Biochemist: What is the target, and where does the binder sit?

Structural biologist: The target is a cupin type-2 domain-containing protein. The binder, a nanobody, is modelled against strands and loops where many acidic side chains accompany a hydrophobic patch. The structures are computed rather than measured, as is every verdict on whether a substitution helps, harms or preserves binding.

Biochemist: The target sequence is: MTARQVAQFQAEAVGALVPFGPTEEEPDGVTVAEADFARSVFPHVPFEAARFTVPAGGSSSPDQHAVQEIWVVHAGSGTLEVDGERSLVGPGSLVGFASQAVHEIFADQGEELVVYSFWWSAPHE

The starting nanobody is: QVQLVETGGGLVQPGGSLRLSCTASGFTFSDYFMHWVRQAPGKGLEWLSGILNNGDRTFYADSVKGRFTISRDNAKNTLYLQMNSLQPDDTAVYFCAKQSDRPFLRGKGYWGQGTQVTVSS

The predicted pose of the binder on its target:
């Protein structure tokens, strides 16, 4: 095994850190990077994940979709609105959205929000 | 096979009005949240407005709130944007966009080819 082959093998064998794909900007100024589980020790998981940012003083824009979703606030603070109900959020906040729940998050002035999102299709029996 | 076709753009004087239409095909229009976005020359995309699948709630970016009105006719598979009090800074290509079954616009499916709106004296 060559030194390059060993280094490449070790990187694949120690893929405990899940890499993110390229960061992309959405029309609302949100930046998003999706987790690439295919390049990890867990190439198949029953959900998808992303890390997104909301610019300071900005908004994620309202969203509504069939999949169920959670957010974990990593950094920053702001206001969450879910189906018209508002809550304050900050680092460590865990939020859940049922299918079709209308949701939006607003970053406070002065610091961007960094949020991890995980989503999956509603279960079927 | 999702198709979104925007129409109604054109040249208008400052302070004028335009109504944009977006005709949808290739999916069940009434199942999806719909958006309007725009791209000004040399700028990134800007989200403007959204409307729930059933039309019961509407949402606006601060930059257009009070001037633009989003609506939909689910029987005609058509999304609308009424734009009033247009100013030169509203000059852009306007796109309608379909929300997908998952979060984030990258995975949200399509927008159309757009319609040009030009606001100038």
């Amino acid at each position: 095994m060559t030194a390059r082959q060993v280094a490449q093998f070790q990187a694949e064998a120690v893929g405990a850190l899940v890499p993110f794909g390229p960061t992309e900007e959405e029309p609302d100024g949100v930046t998003v990077a999706e987790a690439d589980f295919a390049r990890s020790v867990f190439p198949h998981v029953p959900f998808e994940a992303a890390r997104f940012t909301v610019p300071a003083g900005g908004s994620s824009s309202p969203d509504q979709h069939a999949v169920q979703e959670i957010w974990v606030v990593h950094a920053g603070s702001g206001t969450l609105e879910v189906d018209g109900e508002r809550s304050l959020v900050g680092p460590g906040s865990l939020v859940g959205f049922a299918s079709q729940a209308v949701h939006e998050i607003f970053a406070d002035q002065g610091e961007e929000l960094v949020v991890y999102s995980f989503w999956w299709s509603a279960p079927h029996e | 096979q999702v198709q979104l076709v925007e129409t109604g753009g054109g040249l208008v004087q400052p302070g004028g009005s335009l109504r944009l239409s977006c005709t949808a095909s290739g999916f069940t229009f009434s199942d999806y949240f719909m958006h309007w976005v725009r791209q000004a020359p040399g700028k990134g995309l800007e989200w403007l407005s959204g409307i729930l699948n059933n039309g019961d709630r509407t949402f606006y970016a601060d930059s257009v709130k009070g001037r633009f009105t989003i609506s939909r006719d689910n029987a005609k598979n058509t999304l609308y944007l009424q734009m009033n009090s247009l100013q030169p800074d509203d000059t852009a290509v306007y796109f309608c966009a379909k929300q997908s079954d998952r979060p984030f616009l990258r995975g949200k499916g399509y927008w159309g080819q757009g319609t040009q709106v030009t606001v100038s004296s």

Numbering is sequential along each chain, with no antibody scheme. What does the CDR3 substitution R106K do?

Structural biologist: R106 forms a salt bridge with target E24. With lysine, predicted affinity is essentially unchanged, so the starting design remains the current lead. K106 rests against target E24 and E34, suggesting that either positive side chain suits this acidic area.

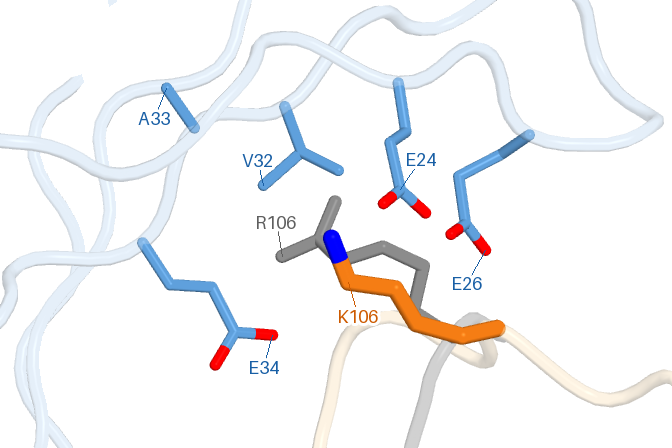
R106K is shown near target E24, E26 and E34, with the old side chain gray, the new one orange and target residues blue. Throughout, dashed lines are the polar contacts of just the one model drawn; the text goes by what most predictions agree on, which may be fewer bonds.

Biochemist: And G107K, next door?

Structural biologist: G107 has no steady contact with the target. The substitution is predicted to improve binding, and this candidate becomes the current lead. K107 lies against target E34, and binder N53 gains a backbone hydrogen bond to target Q64, although binder F104 leaves target S117. Added positive charge beside a glutamate probably helps.

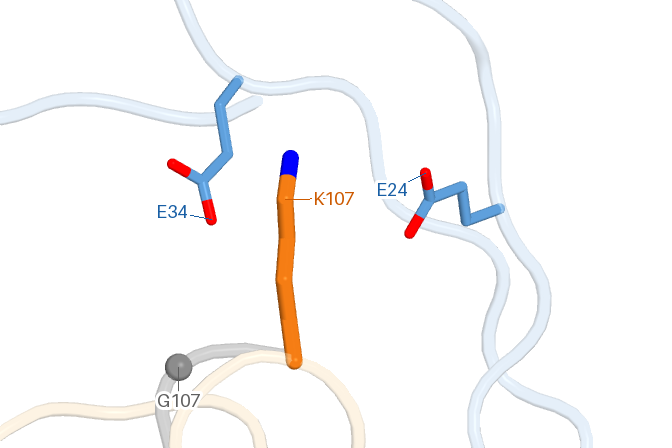
G107K is shown with target E24 and E34.

Biochemist: What about F104V in the same loop?

Structural biologist: F104 nestles among target E26, V32, A50, F52 and W119. With valine, predicted affinity decreases. V104 touches target V32, E34 and W119, while binder D101 loses its backbone hydrogen bonds to target A66 and V67. Valine seems too small to span the hydrophobic patch.

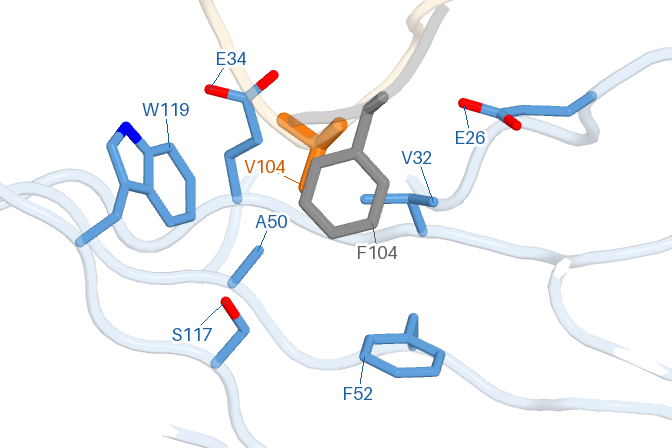
F104V is shown with target V32, A50, F52 and W119.

Biochemist: How does K107Y fare?

Structural biologist: K107 contacts target E34. The tyrosine candidate underperforms in silico. Y107 meets target P27 instead, and binder W47, in the framework, loses its backbone hydrogen bond with that proline and its contacts with target D28 and S61. Trading the charge for a ring may shift how the nanobody sits.

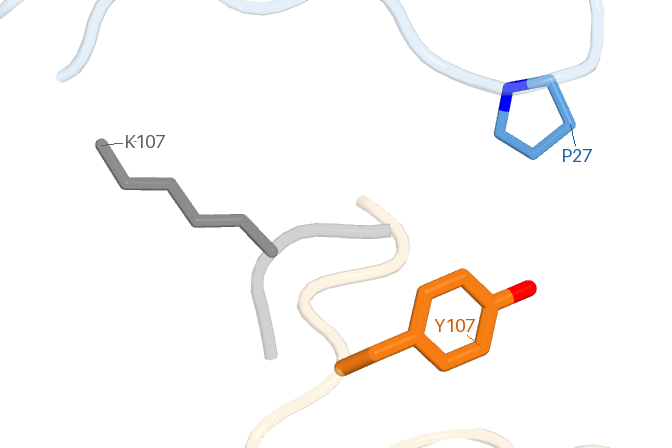
K107Y is shown with target P27, the old binder overlaid on the new pose.

Biochemist: What happens with L52I in CDR2?

Structural biologist: L52 leans on target V102. Isoleucine is predicted to be tolerated, without a clear gain, so the current lead keeps leucine. I52 touches target Q64 as well as V102, and the two isomers presumably do much the same job.

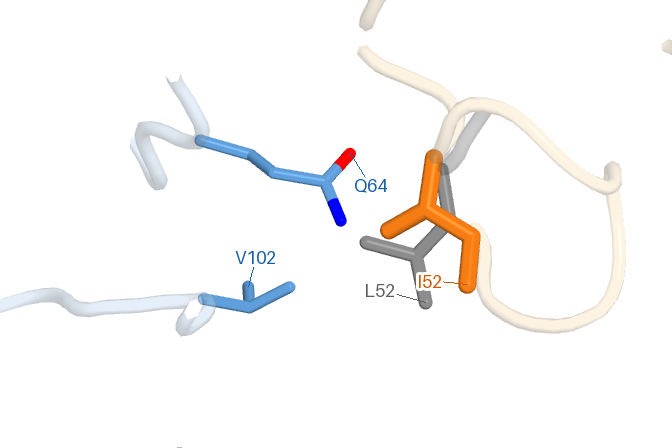
L52I is shown with target Q64 and V102.

Biochemist: And F59M, also in CDR2?

Structural biologist: F59 sits against target P62 and V102. This candidate is predicted to bind worse. M59 retains only target P62, and binder W47 loses its hydrogen bond with target P27 and its contacts with target D28 and S61. The rigid ring may support the neighboring framework contacts better than a flexible chain.

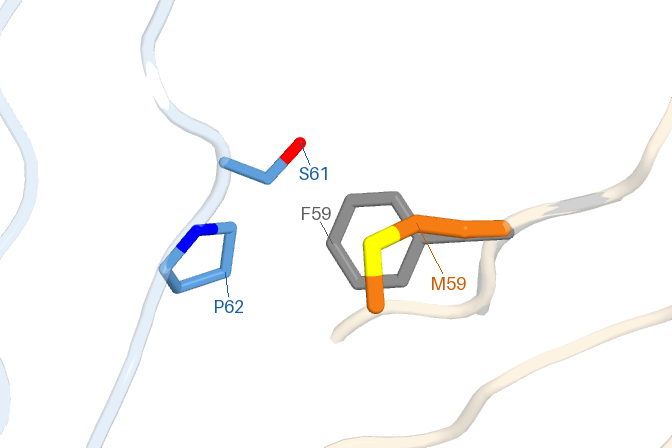
F59M is shown with target S61 and P62, the old binder overlaid on the new pose.

Biochemist: Back in CDR3, what does P103N do?

Structural biologist: P103 fits against target H65, E69 and W119. Asparagine is predicted to impair binding. It hydrogen-bonds to target E69 and keeps W119 but leaves H65. Hydrogen bonds from binder D101 to target A66 and binder R106 to target E25 also disappear. Proline's restricted backbone probably holds the loop in a useful shape.

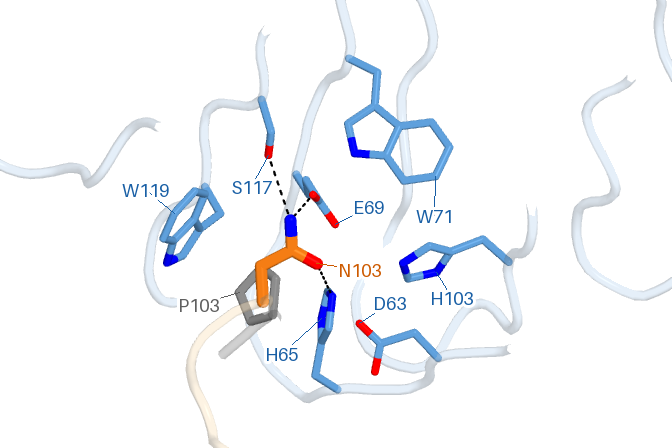
P103N is shown with target H65, E69 and W119.

Biochemist: How about D101E?

Structural biologist: The D101 backbone hydrogen-bonds to those of target A66 and V67, and the residue also rests on A66. Predicted affinity decreases. E101 keeps only the V67 bond, and binder F59 loses target V102. Since the charge is the same, the extra length may be what disturbs the pairing.

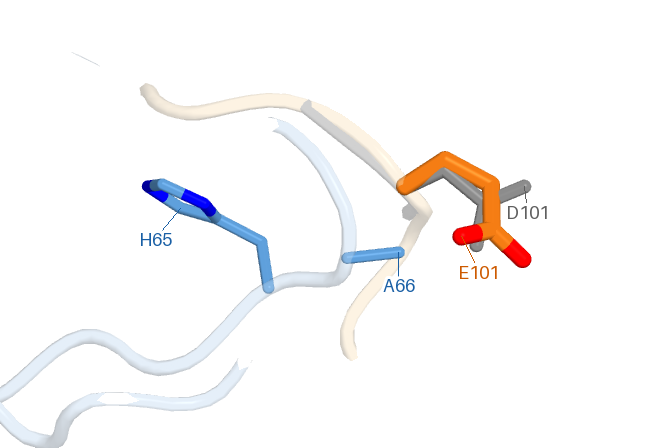
D101E is shown with target H65 and A66.

Biochemist: What if R102M and K107H come together?

Structural biologist: R102 forms a salt bridge with target E34 and lies against target W119, while K107 also touches E34. The pair is predicted to be severely damaging. M102 keeps only W119, H107 has no steady partner, and binder N53 and R106 lose hydrogen bonds to target Q64 and E25, respectively. Removing positive charge is a likely cause, though the blame cannot be divided between the substitutions.

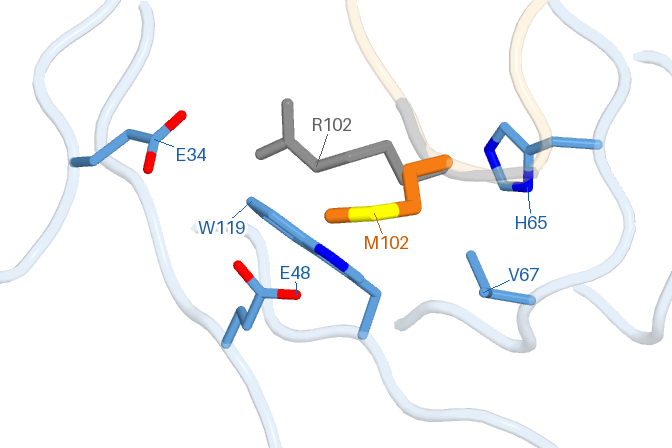
R102M is shown with target E34, E48 and W119.

Biochemist: In CDR1, what does F33H do?

Structural biologist: F33 covers target P62 and Q64. Predicted affinity decreases sharply. H33 only grazes target P62, D63 and Q64, and binder N53 loses its bond to Q64, although binder R106 gains a salt bridge with target E24. The smaller, more polar ring probably fits this loop less snugly.

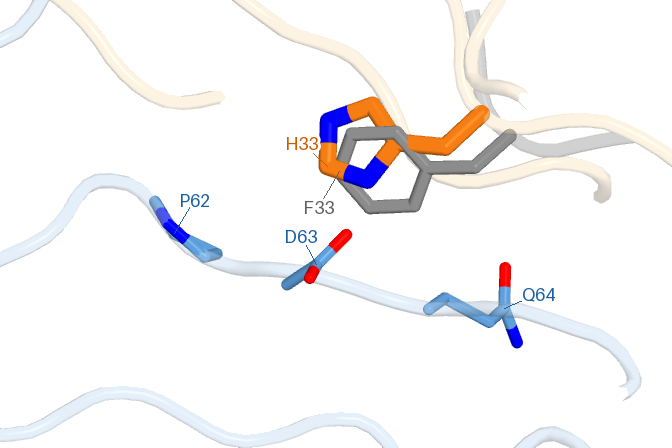
F33H is shown with target P62, D63 and Q64.

Biochemist: And L105P in CDR3?

Structural biologist: L105 makes a backbone hydrogen bond to target E26. The proline candidate is predicted to bind worse. P105 merely brushes target E26 and E34, plausibly because proline has no backbone NH to donate. Binder R106 finds salt bridges with target E26 and D28, but binder W47 and D101 lose backbone bonds to target P27 and A66, respectively.

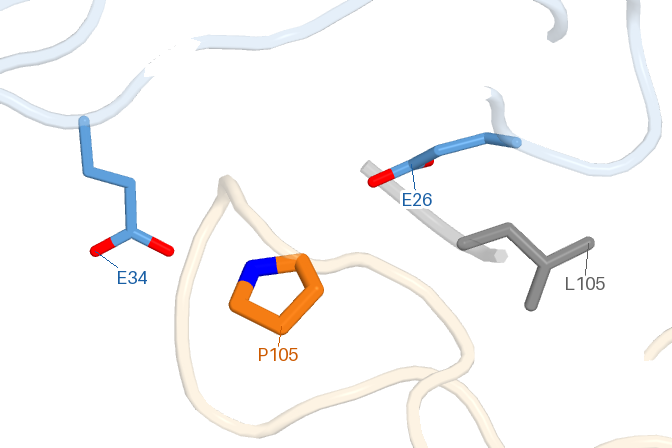
L105P is shown with target E26 and E34, the old binder overlaid on the new pose.

Biochemist: How does D101W compare with the current lead?

Structural biologist: D101 pairs with the backbone of target A66 and V67 and rests on A66. Tryptophan underperforms in silico. W101 preserves the pairing and shifts its packing to V67, so the contacts do not readily explain the loss.

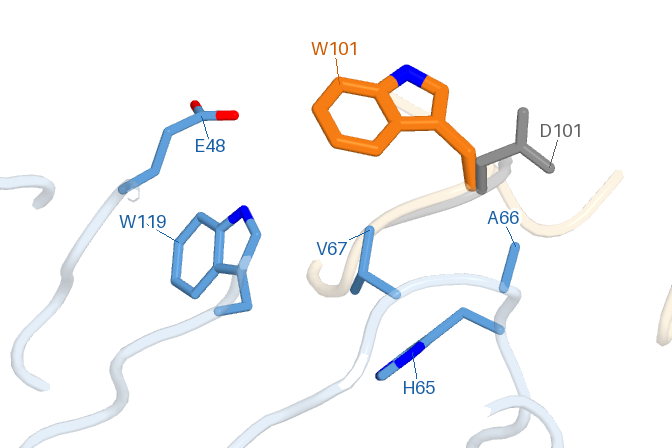
D101W is shown with target H65, A66 and V67.

Biochemist: What about F33M?

Structural biologist: F33 lies over target P62 and Q64. With methionine, predicted affinity increases, and F33M joins G107K in the current lead. M33 keeps those contacts and adds target D63, while binder K107 reaches target E24. A flexible, nonpolar chain may follow this loop more closely than either phenylalanine or histidine.

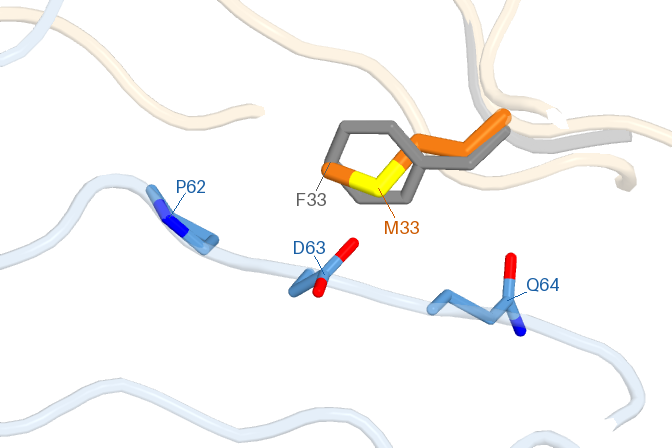
F33M is shown with target P62, D63 and Q64.

Biochemist: And F104L?

Structural biologist: F104 still contacts target E26, V32, A50, F52 and W119. Leucine is predicted to impair binding greatly. L104 keeps only F52 and adds a backbone hydrogen bond to target D63. Binder L105 takes up target V32 and E34, while binder M33, V37 and D101 lose contacts. As with valine, hydrophobicity alone seems insufficient, and the patch probably needs a broad, flat ring.

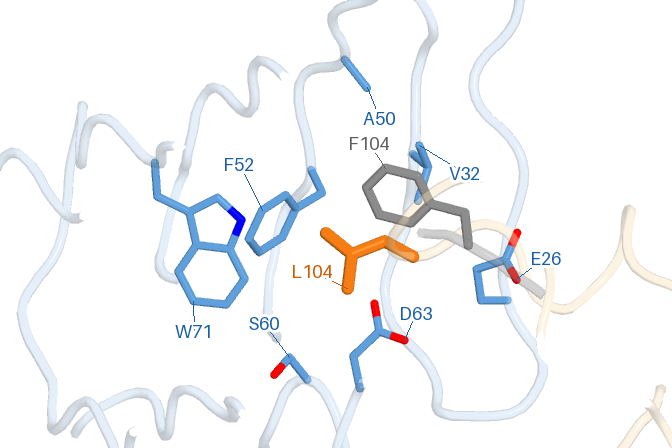
F104L is shown with target V32, A50, F52 and D63.

Biochemist: What happens when R57Y in CDR2 is combined with R102W?

Structural biologist: R57 forms a salt bridge with target E81, and R102 bridges to target E34 and E48 while touching W119. This candidate is predicted to bind far worse. Y57 has no steady contact, and W102 touches only target V67, although binder K107 and K108 now engage target E34. The lost charge pairs probably matter, but neither substitution is isolated here.

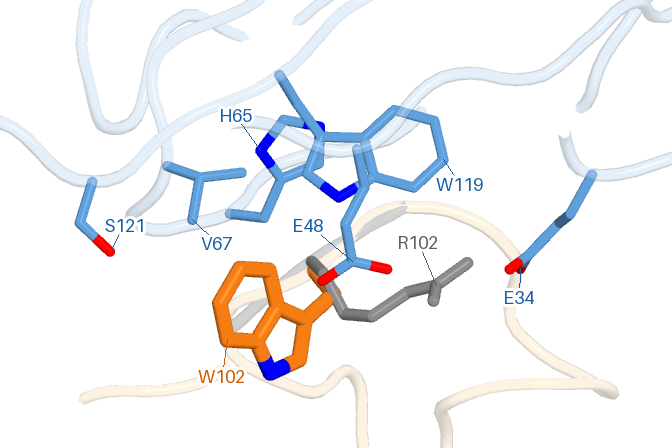
R102W is shown with target E34, E48, V67 and W119.

Biochemist: How does L52D fare?

Structural biologist: In the current lead, L52 touches target Q64 and V102. Predicted affinity stays about level, and leucine is retained. D52 only skims those residues, but binder M33, N53 and R57 gain contacts with target V102, Q64 and D83, respectively. These may compensate, and together with L52I the result suggests a permissive position.

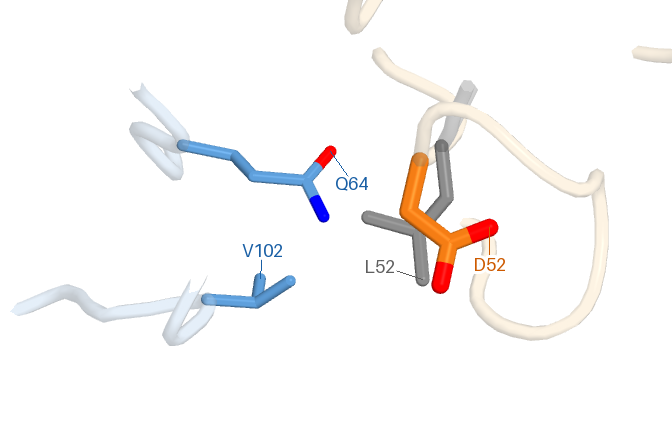
L52D is shown with target Q64 and V102.

Biochemist: What does P103N do now that the binder carries M33?

Structural biologist: P103 still sits against target H65, E69 and W119. The substitution is again predicted to be damaging. N103 bonds to E69 and touches W119, but binder D101 loses target A66 and binder R102 loses target W119. The new hydrogen bond apparently cannot replace proline's shaping of the loop.

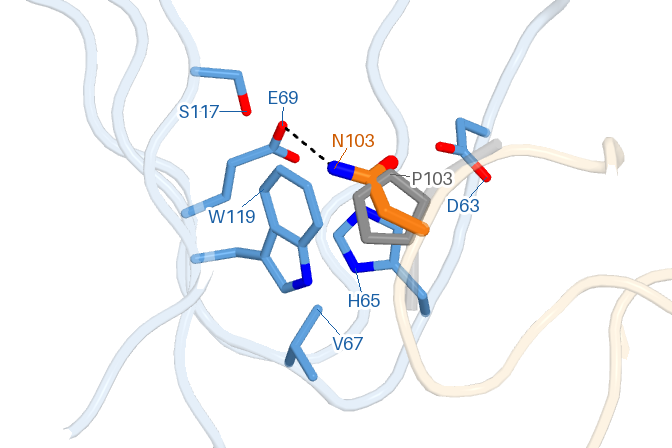
P103N is shown with target H65, V67, E69 and W119.

Biochemist: And R106K together with K108R?

Structural biologist: R106 hydrogen-bonds to the backbone of target E25 and, through its own backbone, to target E26. K108 has no steady contact. This candidate outperforms the current lead in silico and replaces it. K106 keeps the E26 bond and touches target P27, while R108 forms salt bridges with target E34 and E48. Binder K107 trades target E24 for E26 and E34, and binder R102 gives up its E34 bridge but gains target V67.

Arginine's broad charged group may suit the glutamates near position 108. R106K alone is neutral in the starting design, but that background differs, so the credit stays with the pair.

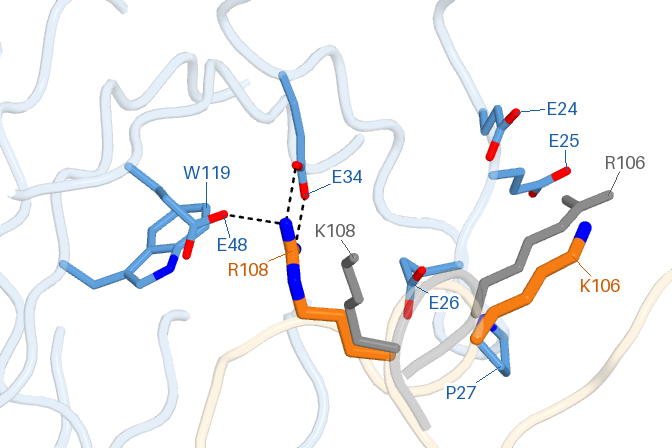
R106K and K108R are shown with target E25, E26, P27, E34 and E48.

Biochemist: Which design is best overall?

Structural biologist: The one carrying F33M, R106K, G107K and K108R. It is predicted to bind far better than the starting nanobody, and its interface is modelled with confidence.

Its sequence is: QVQLVETGGGLVQPGGSLRLSCTASGFTFSDYMMHWVRQAPGKGLEWLSGILNNGDRTFYADSVKGRFTISRDNAKNTLYLQMNSLQPDDTAVYFCAKQSDRPFLKKRGYWGQGTQVTVSS

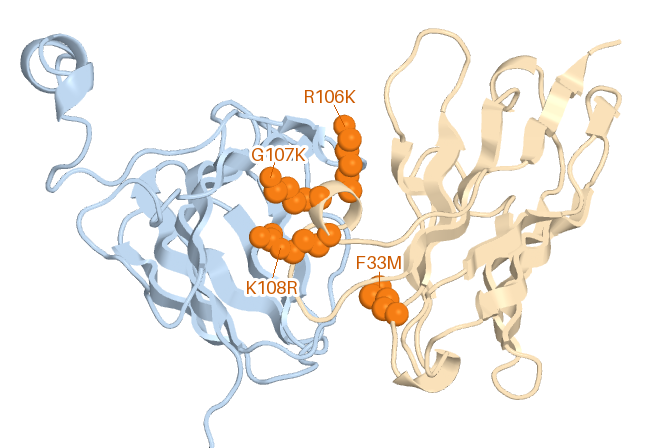
The whole final complex is shown with the target pale blue, the binder pale orange and the side chains that differ from the start as orange spheres.

Biochemist: So what does this target want from a binder?

Structural biologist: The predictions favor a CDR3 with an aromatic anchor amid positive charge. Binder F104 covers target V32, A50, F52 and W119, while binder R102, K107 and R108 serve the acidic area around target E34 and E48. They also favor binder P103, apparently for loop shape, and D101 and L105, which supply backbone hydrogen bonds.

Elsewhere, they favor nonpolar M33 and aromatic F59 on the binder against target P62. Binder V37, L45, W47 and W111 gather around target P27, and binder R57 pairs with target E81, though none is varied alone. Binder position 52 appears forgiving, and 106 accepts lysine or arginine.

The predictions argue against a smaller aliphatic residue at binder position 104, histidine at 33, methionine at 59, larger side chains at 101, asparagine at 103, proline at 105, and stripping positive charge from the face that meets the target's glutamates.